# Mutating a minibinder against an archaeal DUF4411 protein

Our target is a DUF4411 domain-containing protein from Archaea.

Target sequence: MARNIYVIDTASLIRIKPEDYPHDIYVGQWSNIENIVKEGRLVSSKIVFEELGKRSDDIYEWAKRNRSMFREITLQQTRLVKQIFNTDNFRALIDSNATEGQADPFIIAIALEKEKRQSSLFDSNEEIKKIVVTEETINPKHPNKIRIPFVCQHFGIECITLFDFFRREGWKW

Starting binder: PAARFDDDDDDDEDEDDDDDDDSDDRRDRRIRRAIARLKEAIKEYREELRTETDPAFIRFLISTVILRLERLLRRLLRRLRRR

Nothing here is measured at the bench: the structures and the effects on binding are all a model's predictions.

## Round 1: E13W/T64F

We begin with the binder's Glu13, a loop residue with no lasting contact, and Thr64 in helix 3, which rests against the target's Gly101 and Phe106. Making both aromatic is predicted to impair binding, so the starting design remains the current lead.

Trp13 only grazes target Lys46, while Phe64 leaves both old partners for Gln102. A ring may be too bulky for the threonine's niche, though we cannot separate the two mutations.

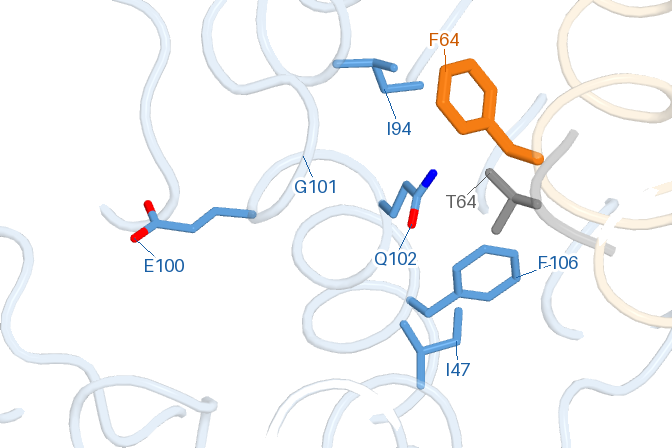
T64F, with the old side chain gray, the new one orange, and target residues including Gly101, Gln102 and Phe106 blue. The close-ups each come from a single predicted structure, whose polar contacts are dashed; the text follows the consensus of the predictions, so the two can differ.

## Round 2: D8I/Y45H

Asp8, in the binder's helix 1, has no regular partner. Tyr45, in helix 2, lies against target Leu75 and Thr78 and hydrogen-bonds to the backbone of Thr74 and Leu75. This pair ranks better, and we carry both mutations forward.

His45 keeps the packing but hydrogen-bonds to Thr78 instead, and binder Thr64 gains a bond to target Gln102 while losing touch with Phe106. The smaller polar ring may suit the Thr78 hydroxyl, although Ile8, brushing target Arg67, could also contribute.

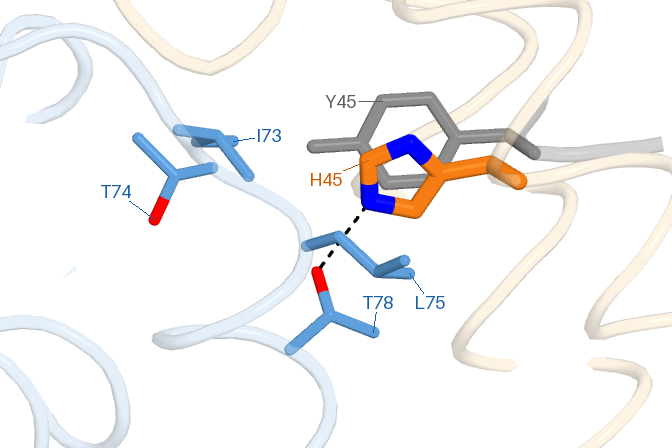
Y45H beside target Ile73, Thr74, Leu75 and Thr78.

## Round 3: D9Q/E52L

Now we replace two acids that form salt bridges: Asp9 in helix 1, paired with target Arg67, and Glu52 in a loop, paired with target Lys82. Predicted binding hardly moves, and neither mutation is kept.

Gln9 lets go of the target, while Leu52 leans on Lys82. The binder's Glu48 takes over the bridge to that lysine, which may offset the losses.

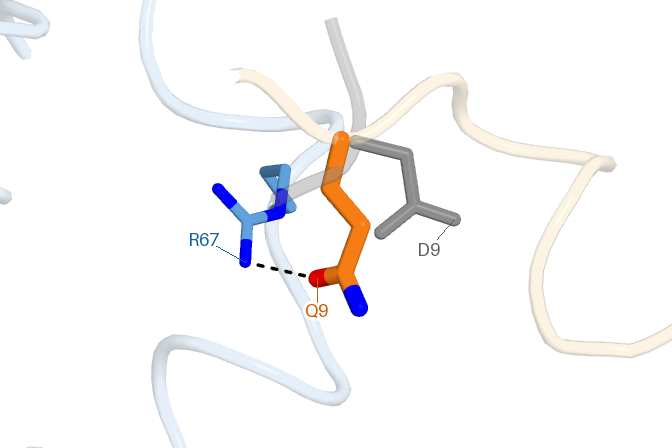
D9Q with target Arg67.

## Round 4: R4D/V65L

Arg4, in helix 1, makes no lasting contact, and Val65, in helix 3, sits against target Phe106 in the current lead. The result is a predicted loss, so we drop the pair.

Asp4 is also unengaged. Leu65 meets target Ile73 instead, and binder Thr64 loses its hydrogen bond to target Gln102. Perhaps the longer side chain fits this hydrophobic patch less neatly, but the charge reversal could matter too.

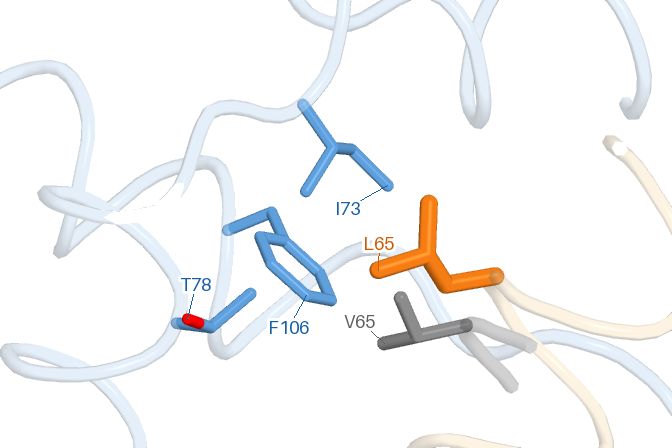
V65L among target Ile73, Thr78 and Phe106.

## Round 5: R4N/L72I

Arg4 changes again, along with Leu72 in helix 3, which just skims target Glu50. The design ranks about level, and the current lead stays.

Asn4 finds no partner, and Ile72 skims Glu50 as before. Swapping leucine for its isomer apparently offers the target nothing new.

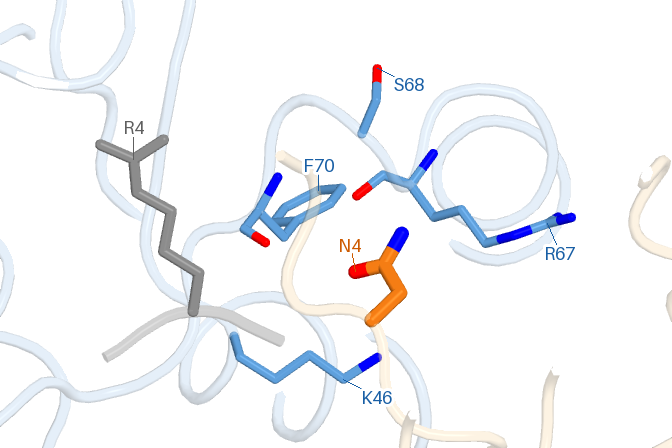
R4N with target Lys46, Arg67, Ser68 and Phe70, the old binder overlaid on the new pose.

## Round 6: E52Q/L72W

We return to the binder's Glu52, bridged to target Lys82, and Leu72, at the fringe of target Glu50. These mutations are predicted to improve binding, and both join the current lead.

Gln52 lies along Lys82 and hydrogen-bonds to it. Trp72 spreads across target Lys46, Ile47, Glu50 and Ile73, with a hydrogen bond to Glu50. The binder shifts, bringing its Arg37, Leu69 and Arg71 to target Glu72, Ile73 and Glu50, respectively. An indole plausibly suits this mixed surface, offering a broad nonpolar face and an NH donor, though the glutamine may share the credit.

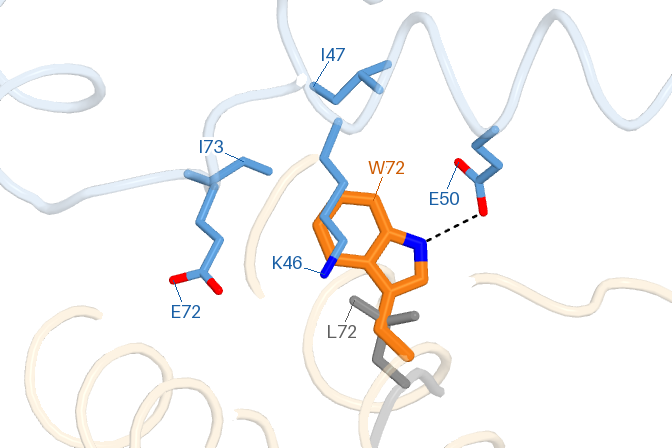
L72W with target Lys46, Ile47, Glu50, Glu72 and Ile73.

## Round 7: P1D/E44A

Pro1, at the binder's tip, has no steady partner, and Glu44 in helix 2 only brushes target Leu75. We see no real predicted change and keep neither mutation.

Asp1 stays free, while Ala44 settles against Leu75. A methyl group suits a leucine neighbour, but the contact may be too small to matter.

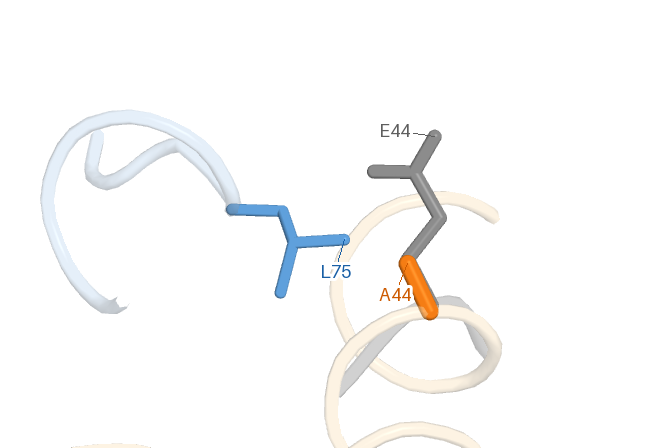
E44A next to target Leu75.

## Round 8: P1D/F5Y

Here Pro1 changes together with Phe5 in helix 1, and neither holds on to the target. The ranking is much the same, so we move on without them.

The pose shifts, yet Asp1 and Tyr5 remain unengaged, which probably explains the indifference.

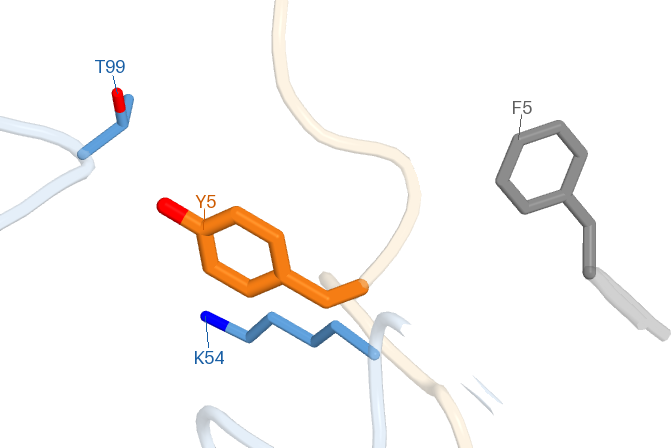
F5Y with target Lys54 and Thr99, the old binder superimposed on the new pose.

## Round 9: S23T/S63I

Next come two binder serines without lasting contacts, Ser23 in a loop and Ser63 in helix 3. The predicted loss is large, and the pair is discarded.

Thr23 remains free, but Ile63 presses on target Thr99 and Glu100, and the binder adopts a different pose. The branched side chain may favor a poorer arrangement, although this round does not isolate it.

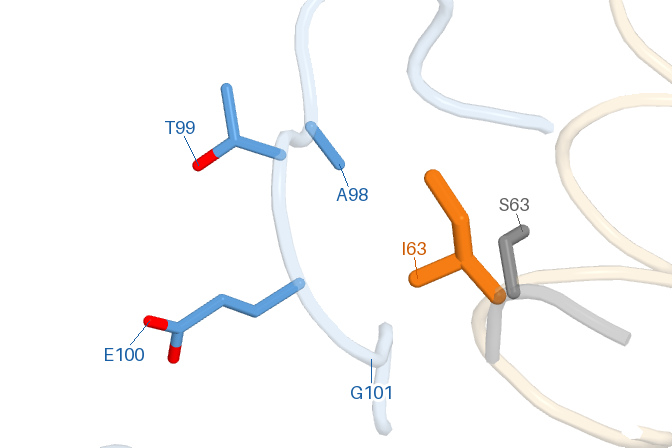
S63I near target Ala98, Thr99, Glu100 and Gly101.

## Round 10: F5Y/S63I

The same Ser63 mutation now accompanies a change at Phe5, again with no steady contacts to give up. This design ranks far worse than the current lead, which we retain.

Tyr5 has no partner, Ile63 meets target Glu100, and the binder again sits differently. Since F5Y was tolerated in round 8, suspicion falls on the isoleucine.

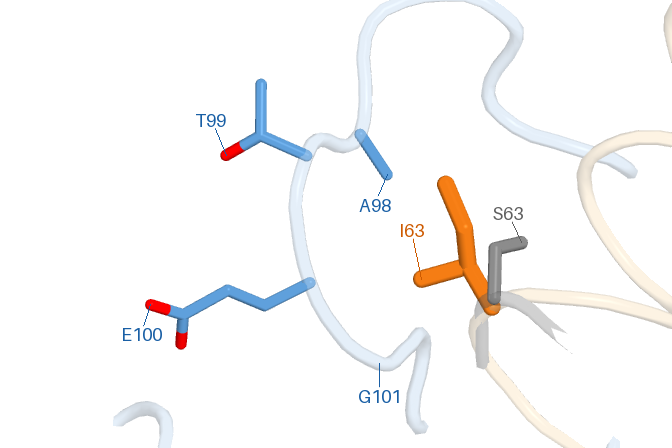
S63I alongside the target stretch from Ala98 to Gly101.

## Round 11: E15D/W72V

The binder's Glu15 is an unengaged loop residue, whereas Trp72 covers target Lys46, Ile47, Glu50 and Ile73. Replacing them is predicted to impair binding severely, so both stay as they were.

Asp15 makes no lasting contact, and Val72 rests on the target's Glu72 in a different pose. Valine can neither span the old patch nor hydrogen-bond to Glu50 through its side chain, making the missing indole the likely cause.

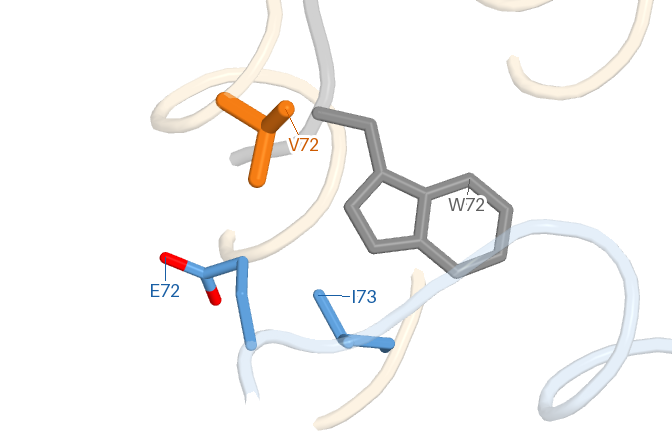
W72V with target Glu72 and Ile73, the old binder laid over the new pose.

## Round 12: E44A/S63I

This round combines mutations at Glu44, which grazes target Leu75, and the unpartnered Ser63. Predicted binding is about unchanged, and the current lead stands.

Ala44 meets Leu75, while Ile63 now touches target Asn97 and Thr99. The pose merely shifts, with new hydrogen bonds from binder Ala56 and Arg59 to target Ser96 and Asn97. So Ile63 can be accommodated, perhaps when the overall pose survives. The contacts do not explain why it survives here.

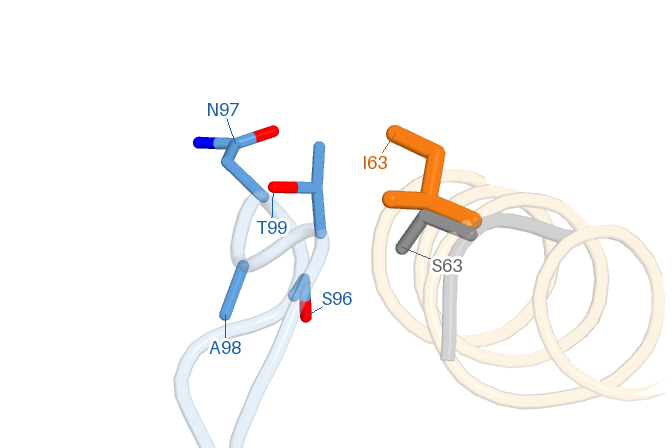
S63I with target Ser96, Asn97, Ala98 and Thr99.

## Round 13: R4H/R68F

Of these two binder arginines, Arg4 is free. Arg68, in helix 3, lies against target Ile47, forms a salt bridge with Glu50 and hydrogen-bonds to Gln102. A large predicted loss follows, and we keep neither mutation.

His4 finds no partner. Phe68 contacts target Lys46, Ile47, Glu50 and Ile73 in a different pose. It cannot make the arginine's polar bonds, and it may also compete with binder Trp72 for that very patch.

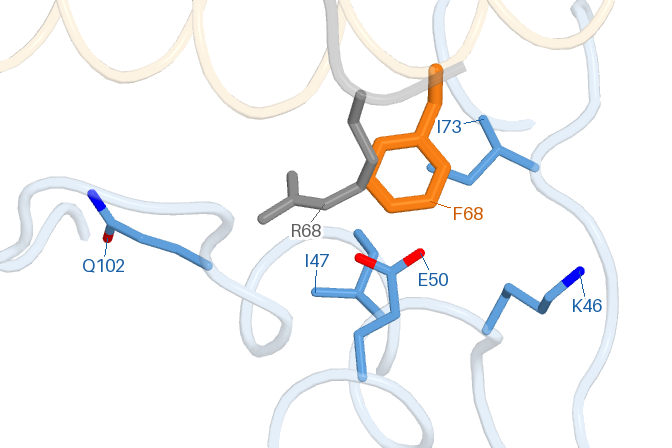
R68F among target Lys46, Ile47, Glu50, Ile73 and Gln102.

## Round 14: F5Y/D12T

Neither Phe5 nor the binder's loop residue Asp12 engages the target consistently. The variant ranks roughly even with the current lead and is set aside.

Tyr5 stays free and Thr12 only glances off target Lys64, presumably too little to register.

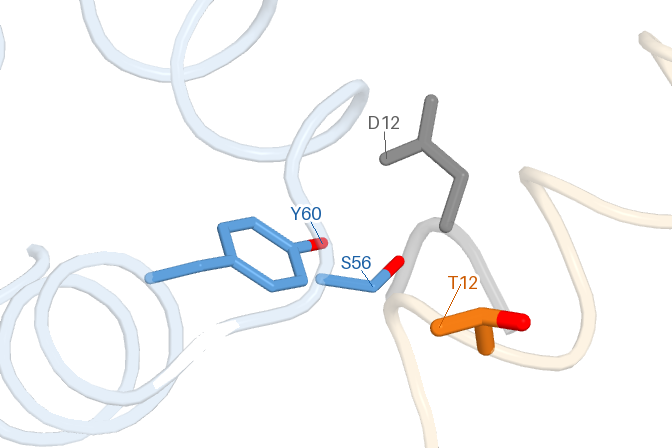
D12T with target Ser56 and Tyr60, the old binder overlaid on the new pose.

## Round 15: I8Y/A56L

The binder's Ile8 lightly touches target Gly53 and Ser56, while Ala56, in helix 3, sits against target Phe85. The prediction is essentially neutral, so neither mutation is adopted.

Tyr8 loses contact. Leu56 keeps Phe85 and adds packing and a backbone hydrogen bond with target Ser96. Binder Arg59 gains a bond to target Asn97, but binder Val65 leaves target Phe106, so gains and losses may cancel.

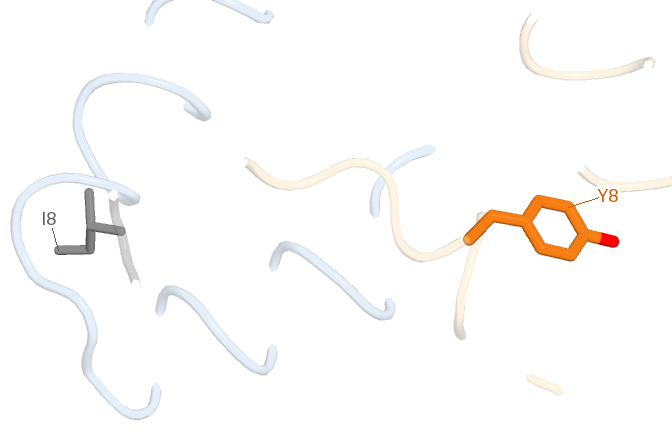
I8Y, with the old binder superimposed on the new pose and no target residue near enough to draw.

## The design with D8I/Y45H/E52Q/L72W

The best design comes from round 6. It ranks far better than the start, and its interface is predicted with confidence.

Final binder: PAARFDDIDDDDEDEDDDDDDDSDDRRDRRIRRAIARLKEAIKEHREELRTQTDPAFIRFLISTVILRLERWLRRLLRRLRRR

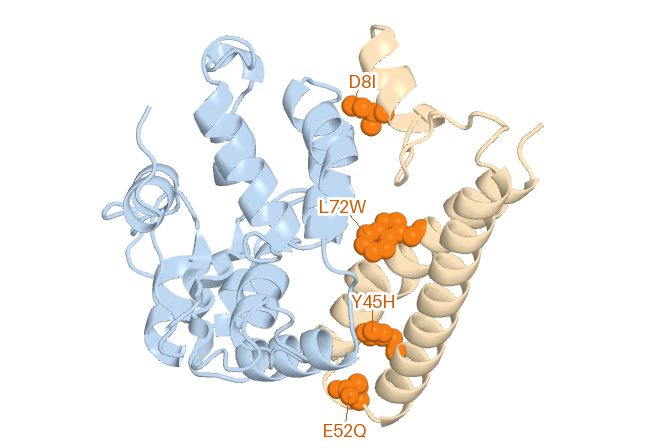
The whole final complex, with the target pale blue, the binder pale orange and the mutated side chains as orange spheres.

So what does this target want? The predictions favor an interface carried mainly by helices 2 and 3. Around target Ile47 and Glu50, they favor a broad aromatic hydrogen-bond donor, Trp72, supported by positive charges at Arg68 and Arg71. Along helix 3 they favor hydrophobic side chains: the binder's Ala56, Phe57, Phe60, Val65 and Leu69 cover target Phe85, Val81, Ile94, Phe106 and Ile73.

Polar contacts complete the site. Binder His45 and Gln52 hydrogen-bond to target Thr78 and Lys82, though neither mutation was tested alone. The binder's Asp16, Arg37, Glu48 and Asp54 complement the charges of target Arg67, Glu72, Arg79 and Arg91.

Judging from paired mutations, the predictions disfavor shrinking Trp72 to valine or trading Arg68 for phenylalanine and, less strongly, enlarging positions 64 and 65. Isoleucine at 63 is risky, though tolerated in one combination, and mutations near the binder's N terminus show little sign of predicted benefit by themselves.